The target is a bacterial DUF2237 domain-containing protein.

Target sequence: MVCAIVTDAFLQFSLEQGNDLVTPRPEYQFPGLIAGDQWCLCINRWVEALNADCAPYIKLESTHIKALETVSLNILKKFAREI

Starting binder: DPNDYTVNMMLRKEGDNLTVMIFVVRGGETYVFTKRAPKSEAEKAVKEVRDFLEKVGVDEDDIEFLAKAVSAFVAQ

Backbone model:
């Protein structure tokens, strides 16, 4: 898993892929994501955004070592955002 | 598949308040955790996150990851 700082580009890409993260879900009290929210997701979903040039920055200190089985540390460092 | 669930977490700050939402999908069921609390109560919120994730059967590695993510978010 990785924790990303979502952007409008990422949210729009996710919507186009059929993953609607912006529409409120009152049944879950989910307000929808907005740019600047932190969203923790599986590494494969993040890689899909990376391949489409829509990858949000990630918090590298919140990245599990298992993410290195899918994505190189050099790539993760390129998208790291420090507090 | 040893991990027959998906888990996602939203973290949001609004002034001094922390909002945490967690979604776990397992066996066609959706389990939702929602907590809004002052940042001063972050340790309590982390404990509640761990208790929820344990109850719904999330792996210990994912629990540790998500708990650390909440703590790091509050410390920012």
């Amino acid at each position: 898993m990785v924790c990303a700082i979502v952007t409008d580009a990422f949210l729009q890409f996710s919507l186009e892929q059929g993953n609607d993260l912006v529409t409120p879900r009152p049944e879950y009290q989910f307000p929808g994501l907005i740019a600047g929210d932190q969203w923790c997701l599986c590494i494969n979903r993040w890689v899909e955004a990376l391949n489409a040039d829509c990858a949000p920055y990630i918090k590298l200190e919140s990245t599990h070592i298992k993410a290195l089985e899918t994505v190189s540390l050099n790539i993760l460092k390129k998208f790291a955002r420090e507090i | 598949d040893p991990n027959d669930y998906t888990v996602n977490m939203m973290l949001r700050k609004e002034g001094d308040n922390l909002t945490v939402m967690i979604f776990v999908v397992r066996g066609g069921e959706t389990y939702v955790f929602t907590k809004r609390a002052p940042k001063s109560e972050a340790e309590k919120a982390v404990k509640e996150v761990r208790d929820f994730l344990e109850k719904v059967g999330v792996d210990e590695d994912d629990i540790e990851f998500l708990a650390k993510a909440v703590s790091a978010f509050v410390a920012q």

Every structure here is a computer model, and every binding outcome is predicted from those models rather than measured.

## Design 1: L11F+F65G

Does L11F+F65G in the binder strengthen or weaken the complex?

Result: It greatly weakens the predicted complex. The binder's helix residue F65 nestles among target M1, V2, C3, S62, T63 and H64, whereas glycine only grazes H64. On the binder's first strand, F11 keeps the backbone hydrogen bond to target Q38 and adds contact with C40, which probably cannot make up for the missing ring.

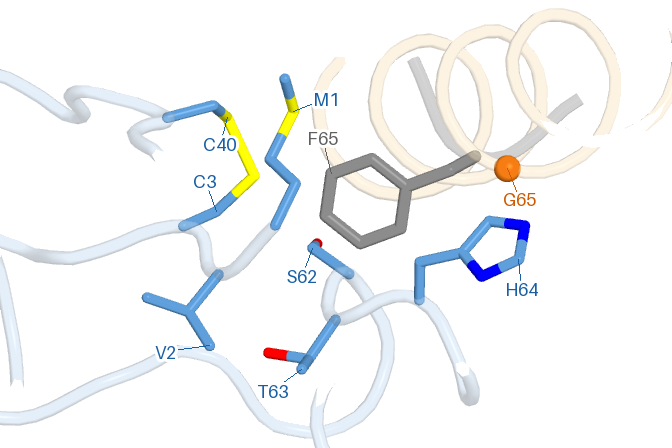
F65G beside target M1, V2, C3 and H64, with the old side chain gray, the new residue orange and the target blue. Dashes in these pictures mark polar contacts in a single prediction; the description keeps to bonds found in a majority of the models.

## Design 2: L11N+F65Y

What is the expected affinity change for L11N+F65Y?

Result: A large predicted decrease. Binder Y65 hydrogen bonds to the backbone of target C3 and K59 but loses H64, while binder N11 trades packing against target Q38 for another hydrogen bond. Burying polar groups means stripping away water, a cost these bonds may not repay.

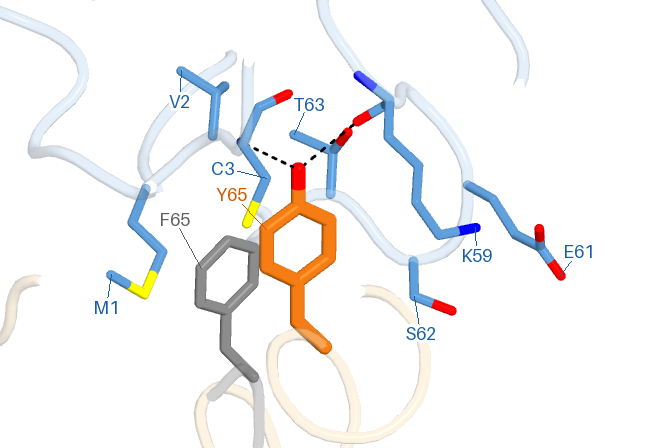
F65Y among target M1, C3, K59 and S62.

## Design 3: T34I+D61W

Should I expect T34I+D61W to boost binding?

Result: No, expect a steep decline. In the binder's second helix, D61 forms a salt bridge with target K66. Tryptophan lies against K66 and hydrogen bonds to H64, but offers no charge. Binder position 34 stays marginal, and binder N8 loses its bond to the target C40 backbone. Either lost interaction could contribute.

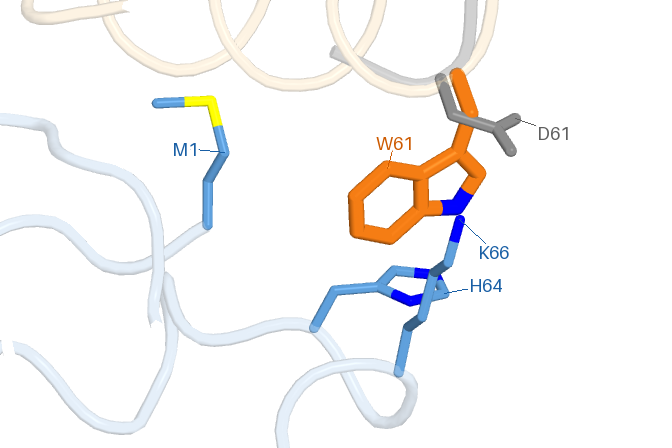
D61W near target H64 and K66.

## Design 4: D1S+M21V

Does D1S+M21V strengthen or weaken the complex?

Result: It strengthens the modelled complex, and this design becomes the parent sequence. Binder position 1 has no lasting target contact either way. On the second strand, the shorter V21 keeps target F30 but releases Q29. Binder T34 now meets Q29 and hydrogen bonds to the target Y28 backbone, although binder T30 loses Y28. Trimming methionine may let the neighboring strand settle closer.

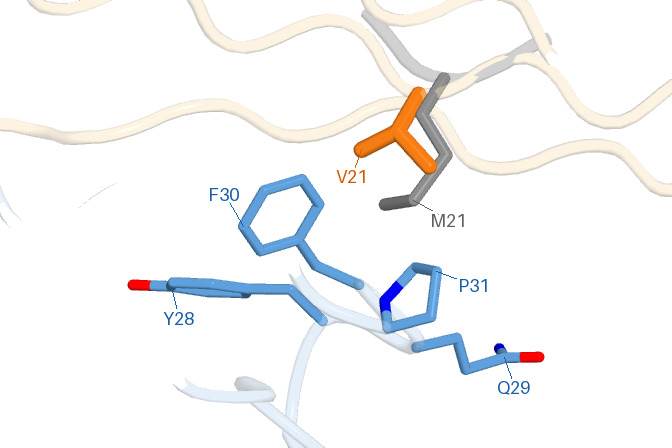
M21V beside target Y28, Q29 and F30.

## Design 5: D61N+Q76S

What affinity change is expected for D61N+Q76S?

Result: None to speak of, so the parent sequence stays. Binder N61 gives up the salt bridge to target K66, and the binder's terminal S76 loses glutamine's hydrogen bond to target K59. Neither link seems essential, so lost charge alone is unlikely to explain design 3.

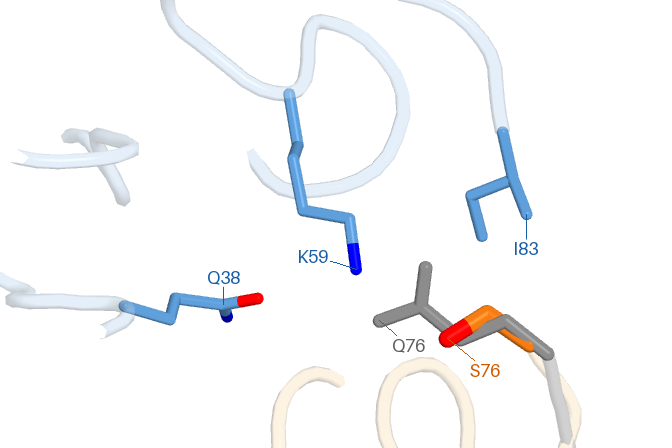
Q76S near target K59 and I83.

## Design 6: V32I+F73Y

Should I expect V32I+F73Y to boost binding?

Result: No, expect essentially no change. On the binder's third strand, I32 rests against target Y28 as valine does. In its second helix, Y73 preserves phenylalanine's contact with target Q38. The extra methyl and hydroxyl groups find no new partners.

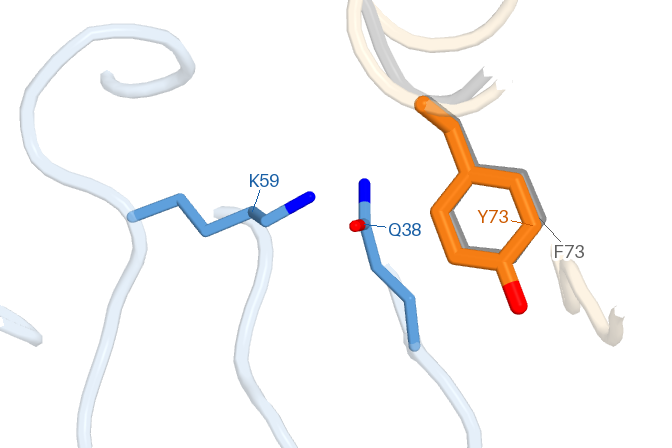
F73Y beside target Q38 and K59.

## Design 7: A72T+Q76E

Does A72T+Q76E strengthen or weaken the complex?

Result: It is predicted to strengthen it, and both mutations join the parent sequence. Binder E76 replaces a hydrogen bond to target K59 with salt bridges to K59 and R81, which plausibly outweigh repulsion from nearby target E61. Binder T72 only brushes target K59, E61 and S62. Charge pairing is the likelier explanation, though neither mutation is tested alone.

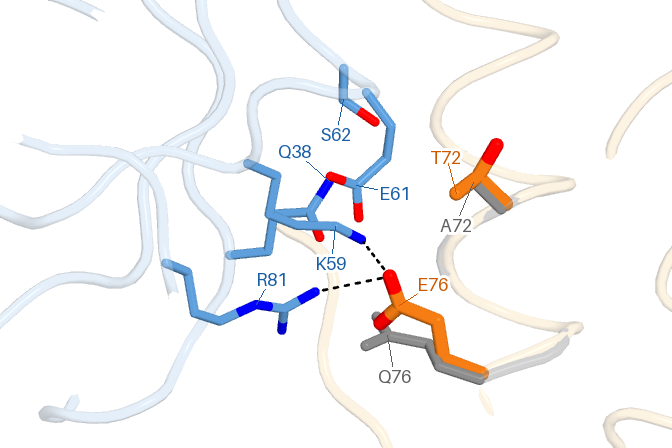
Q76E and A72T with target K59, E61, S62 and R81.

## Design 8: L66A+F73L

What is the expected affinity change for L66A+F73L?

Result: A predicted decrease from the new parent sequence. Both mutations shrink side chains on the binder's second helix. A66 no longer reaches target M1, and L73 only skims target Q38, where the ring makes steady contact. Reduced packing at either site could be responsible.

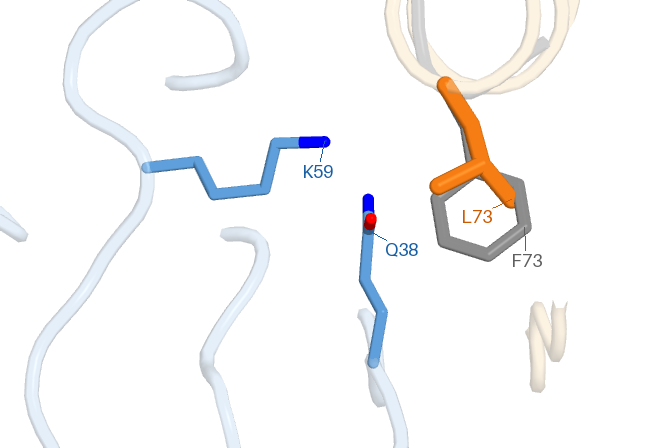
F73L near target Q38 and K59.

## Design 9: M10Y+R36I

Should I expect M10Y+R36I to boost binding?

Result: No, expect a large decline. From the binder's first strand, M10 reaches a hydrophobic cluster of target F30, P31, L33 and W39. Tyrosine loses P31, and binder N8 loses its bond to the target C40 backbone. Binder position 36 makes no stable target contact, so a rigid ring fitting poorly in the cluster is a plausible cause.

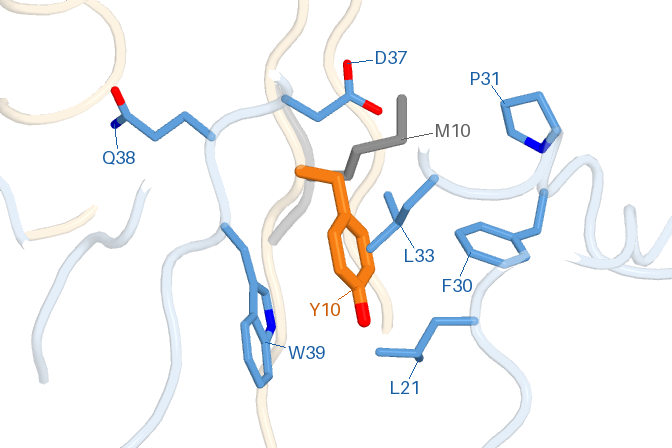
M10Y among target F30, P31, L33 and W39.

## Design 10: R36K+F73P

Does R36K+F73P strengthen or weaken the complex?

Result: It weakens the modelled complex severely. Binder K36 stays out of the interface, while P73 abandons target Q38 and binder E76 loses its salt bridge to target R81. Proline cannot donate a backbone hydrogen bond, so it may distort the helix end that positions E76.

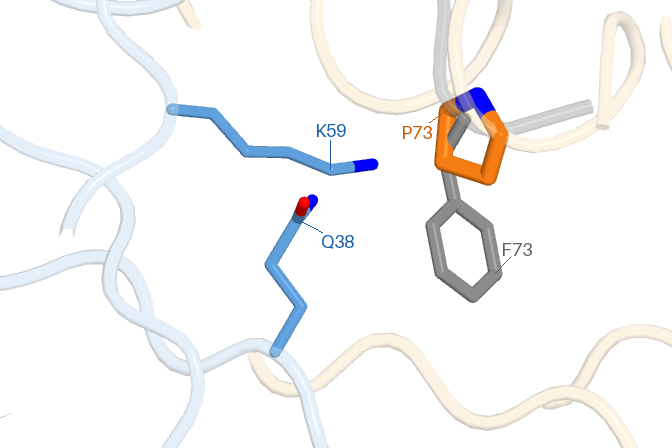
F73P beside target Q38 and K59.

## Design 11: M10L+E76N

What affinity change is expected for M10L+E76N?

Result: A predicted decrease. Binder L10 retains methionine's hydrophobic partners and adds target D37. Binder N76, shorter and uncharged, forfeits the salt bridges to target K59 and R81, which looks like the costlier change.

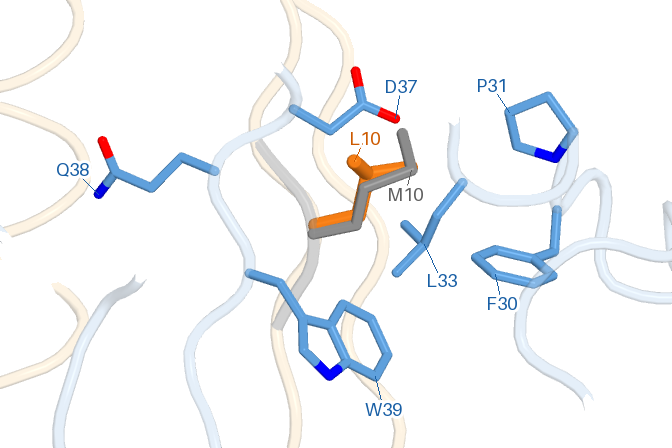
M10L with target F30, L33, D37 and W39.

## Design 12: F23Y+F65Y

Should I expect F23Y+F65Y to boost binding?

Result: No, expect a sharp decline. On the binder's second strand, F23 touches target Y28, F30 and W39, but tyrosine keeps only Y28. Binder M10 also loses target F30. Binder Y65 keeps its neighbors and hydrogen bonds to the backbone of target C3 and S62. Added hydroxyls seem ill suited to one or both sites, even when they find partners.

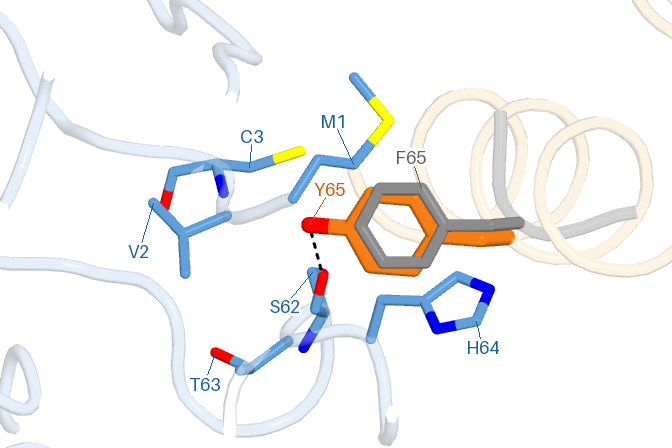
F65Y among target M1, C3, S62 and H64.

## Design 13: V21A+L66M

Does V21A+L66M strengthen or weaken the complex?

Result: It does neither, according to the prediction. Binder A21 still meets target F30, and binder M66 takes over leucine's contact with target M1. These positions appear to accept other nonpolar side chains that preserve the contacts. The parent sequence stays.

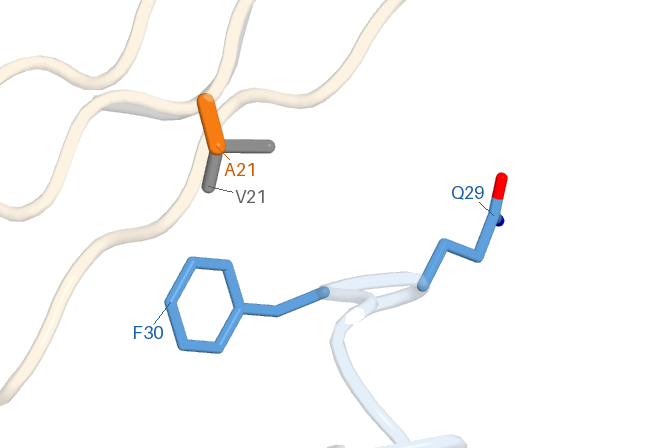
V21A beside target Q29 and F30.

## Design 14: M10L+E54R

What is the expected affinity change for M10L+E54R?

Result: None of note is predicted. Binder L10 again fits against target F30, P31, L33, D37 and W39, while the charge reversal in the binder's first helix lies outside the interface. Leucine's apparent tolerance here points toward E76N as the problem in design 11.

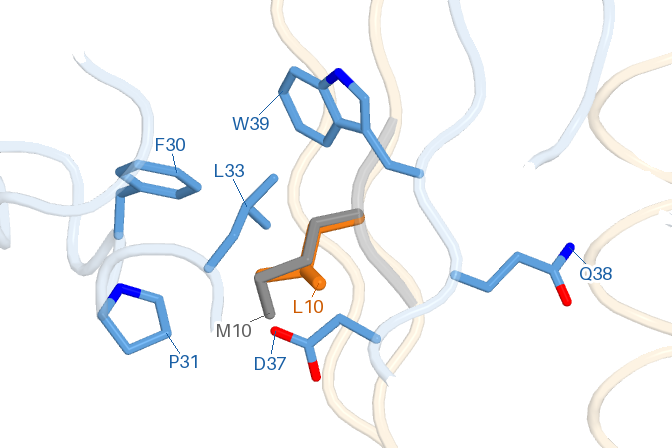
M10L among target F30, P31, L33 and W39.

## Design 15: M10I+R36A

Should I expect M10I+R36A to boost binding?

Result: No, a large decline is predicted. Unlike leucine, binder I10 loses target W39. Binder N8 also loses its bond to the target C40 backbone, as in design 9. Branching next to the backbone may crowd the strand pairing. Binder position 36 has no steady partner on the target, but every design that changes it fares badly, so an indirect role remains possible.

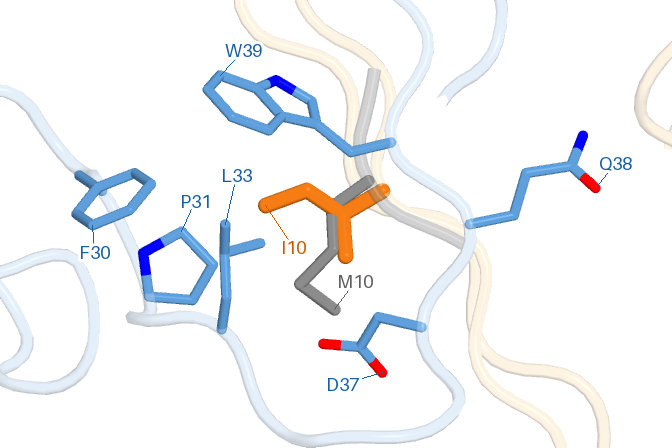
M10I with target F30, L33, D37 and W39.

## Design 16: F23T+F65R

Does F23T+F65R strengthen or weaken the complex?

Result: It weakens the predicted complex. Binder T23 falls short of target Y28, F30 and W39, and the charged binder R65 retains only target H64. Lost aromatic packing probably drives the decline, but the contacts do not explain why it is milder than with tyrosines at both positions.

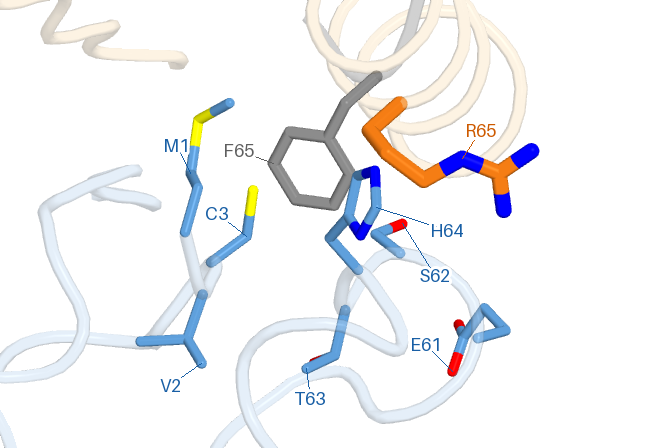
F65R near target M1, C3, S62 and H64.

## Design 17: M10L+T34S

What affinity change is expected for M10L+T34S?

Result: Next to none is predicted. Binder L10 again holds the target's hydrophobic cluster. Binder S34 keeps a hydroxyl and the hydrogen bond to the target Y28 backbone, and swaps threonine's packing against target Q29 for a bond to its backbone, apparently an even trade.

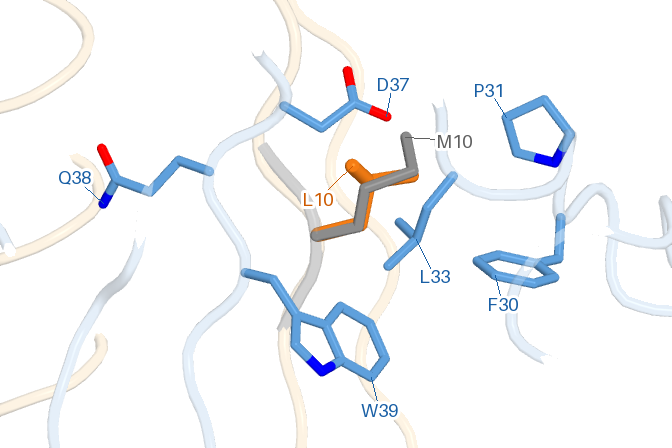
M10L beside target P31, L33, D37 and W39.

## Design 18: T34I+F73D

Should I expect T34I+F73D to boost binding?

Result: No, expect a major decline. Binder I34 still touches target Q29 but has no hydroxyl for the Y28 backbone. Binder D73 replaces aromatic packing with a hydrogen bond to target Q38 and a salt bridge to K59. The new polar links apparently cannot offset what one or both mutations remove.

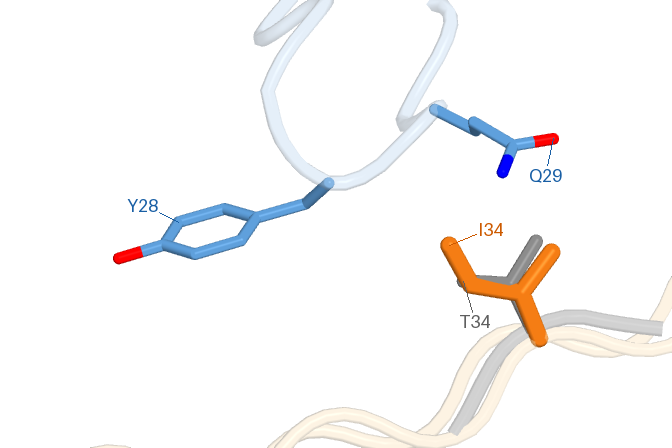
T34I beside target Y28 and Q29.

## What this target wants from a binder

The best overall is design 7, which carries D1S+M21V+A72T+Q76E and is predicted to bind far better than the starting binder, with a confidently modelled interface.

Final binder: SPNDYTVNMMLRKEGDNLTVVIFVVRGGETYVFTKRAPKSEAEKAVKEVRDFLEKVGVDEDDIEFLAKAVSTFVAE

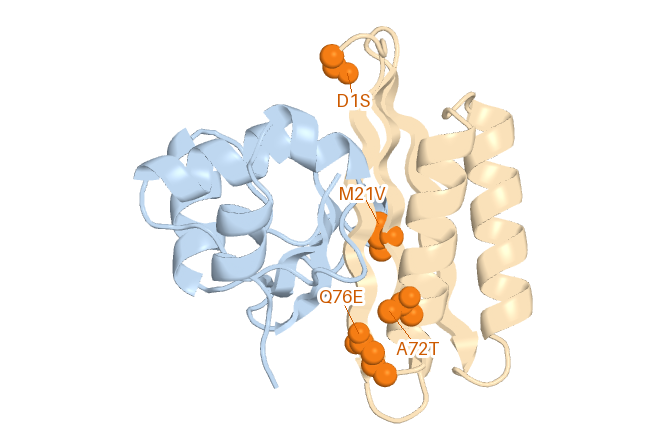
The final complex, with the target pale blue, the binder pale orange and the side chains changed by D1S+M21V+A72T+Q76E as orange spheres.

The predictions favor a binder whose first strand pairs with the target backbone, M9 with target C40 and L11 with target Q38, while binder R12 forms a salt bridge with target D37. Binder position 10 suits methionine or leucine, which reach target F30, P31, L33 and W39. Phenylalanine is favored at binder 23, against the target's aromatic residues, and at 65, between the target's N terminus and its S62 to H64 stretch. Binder 73 suits phenylalanine or tyrosine against target Q38.

Around this core, the models favor a small nonpolar side chain at binder 21, threonine or serine at 34, leucine or methionine at 66, and glutamate at 76, facing target K59 and R81.

They disfavor designs with tyrosine or isoleucine at binder 10, isoleucine at 34, any tested replacement of F23 or F65, or loss of the ring at 73. Because the mutations come in pairs, these individual preferences are inferences. The recurring pattern is that new hydrogen bonds and salt bridges do not rescue predicted binding when the central packing is disturbed.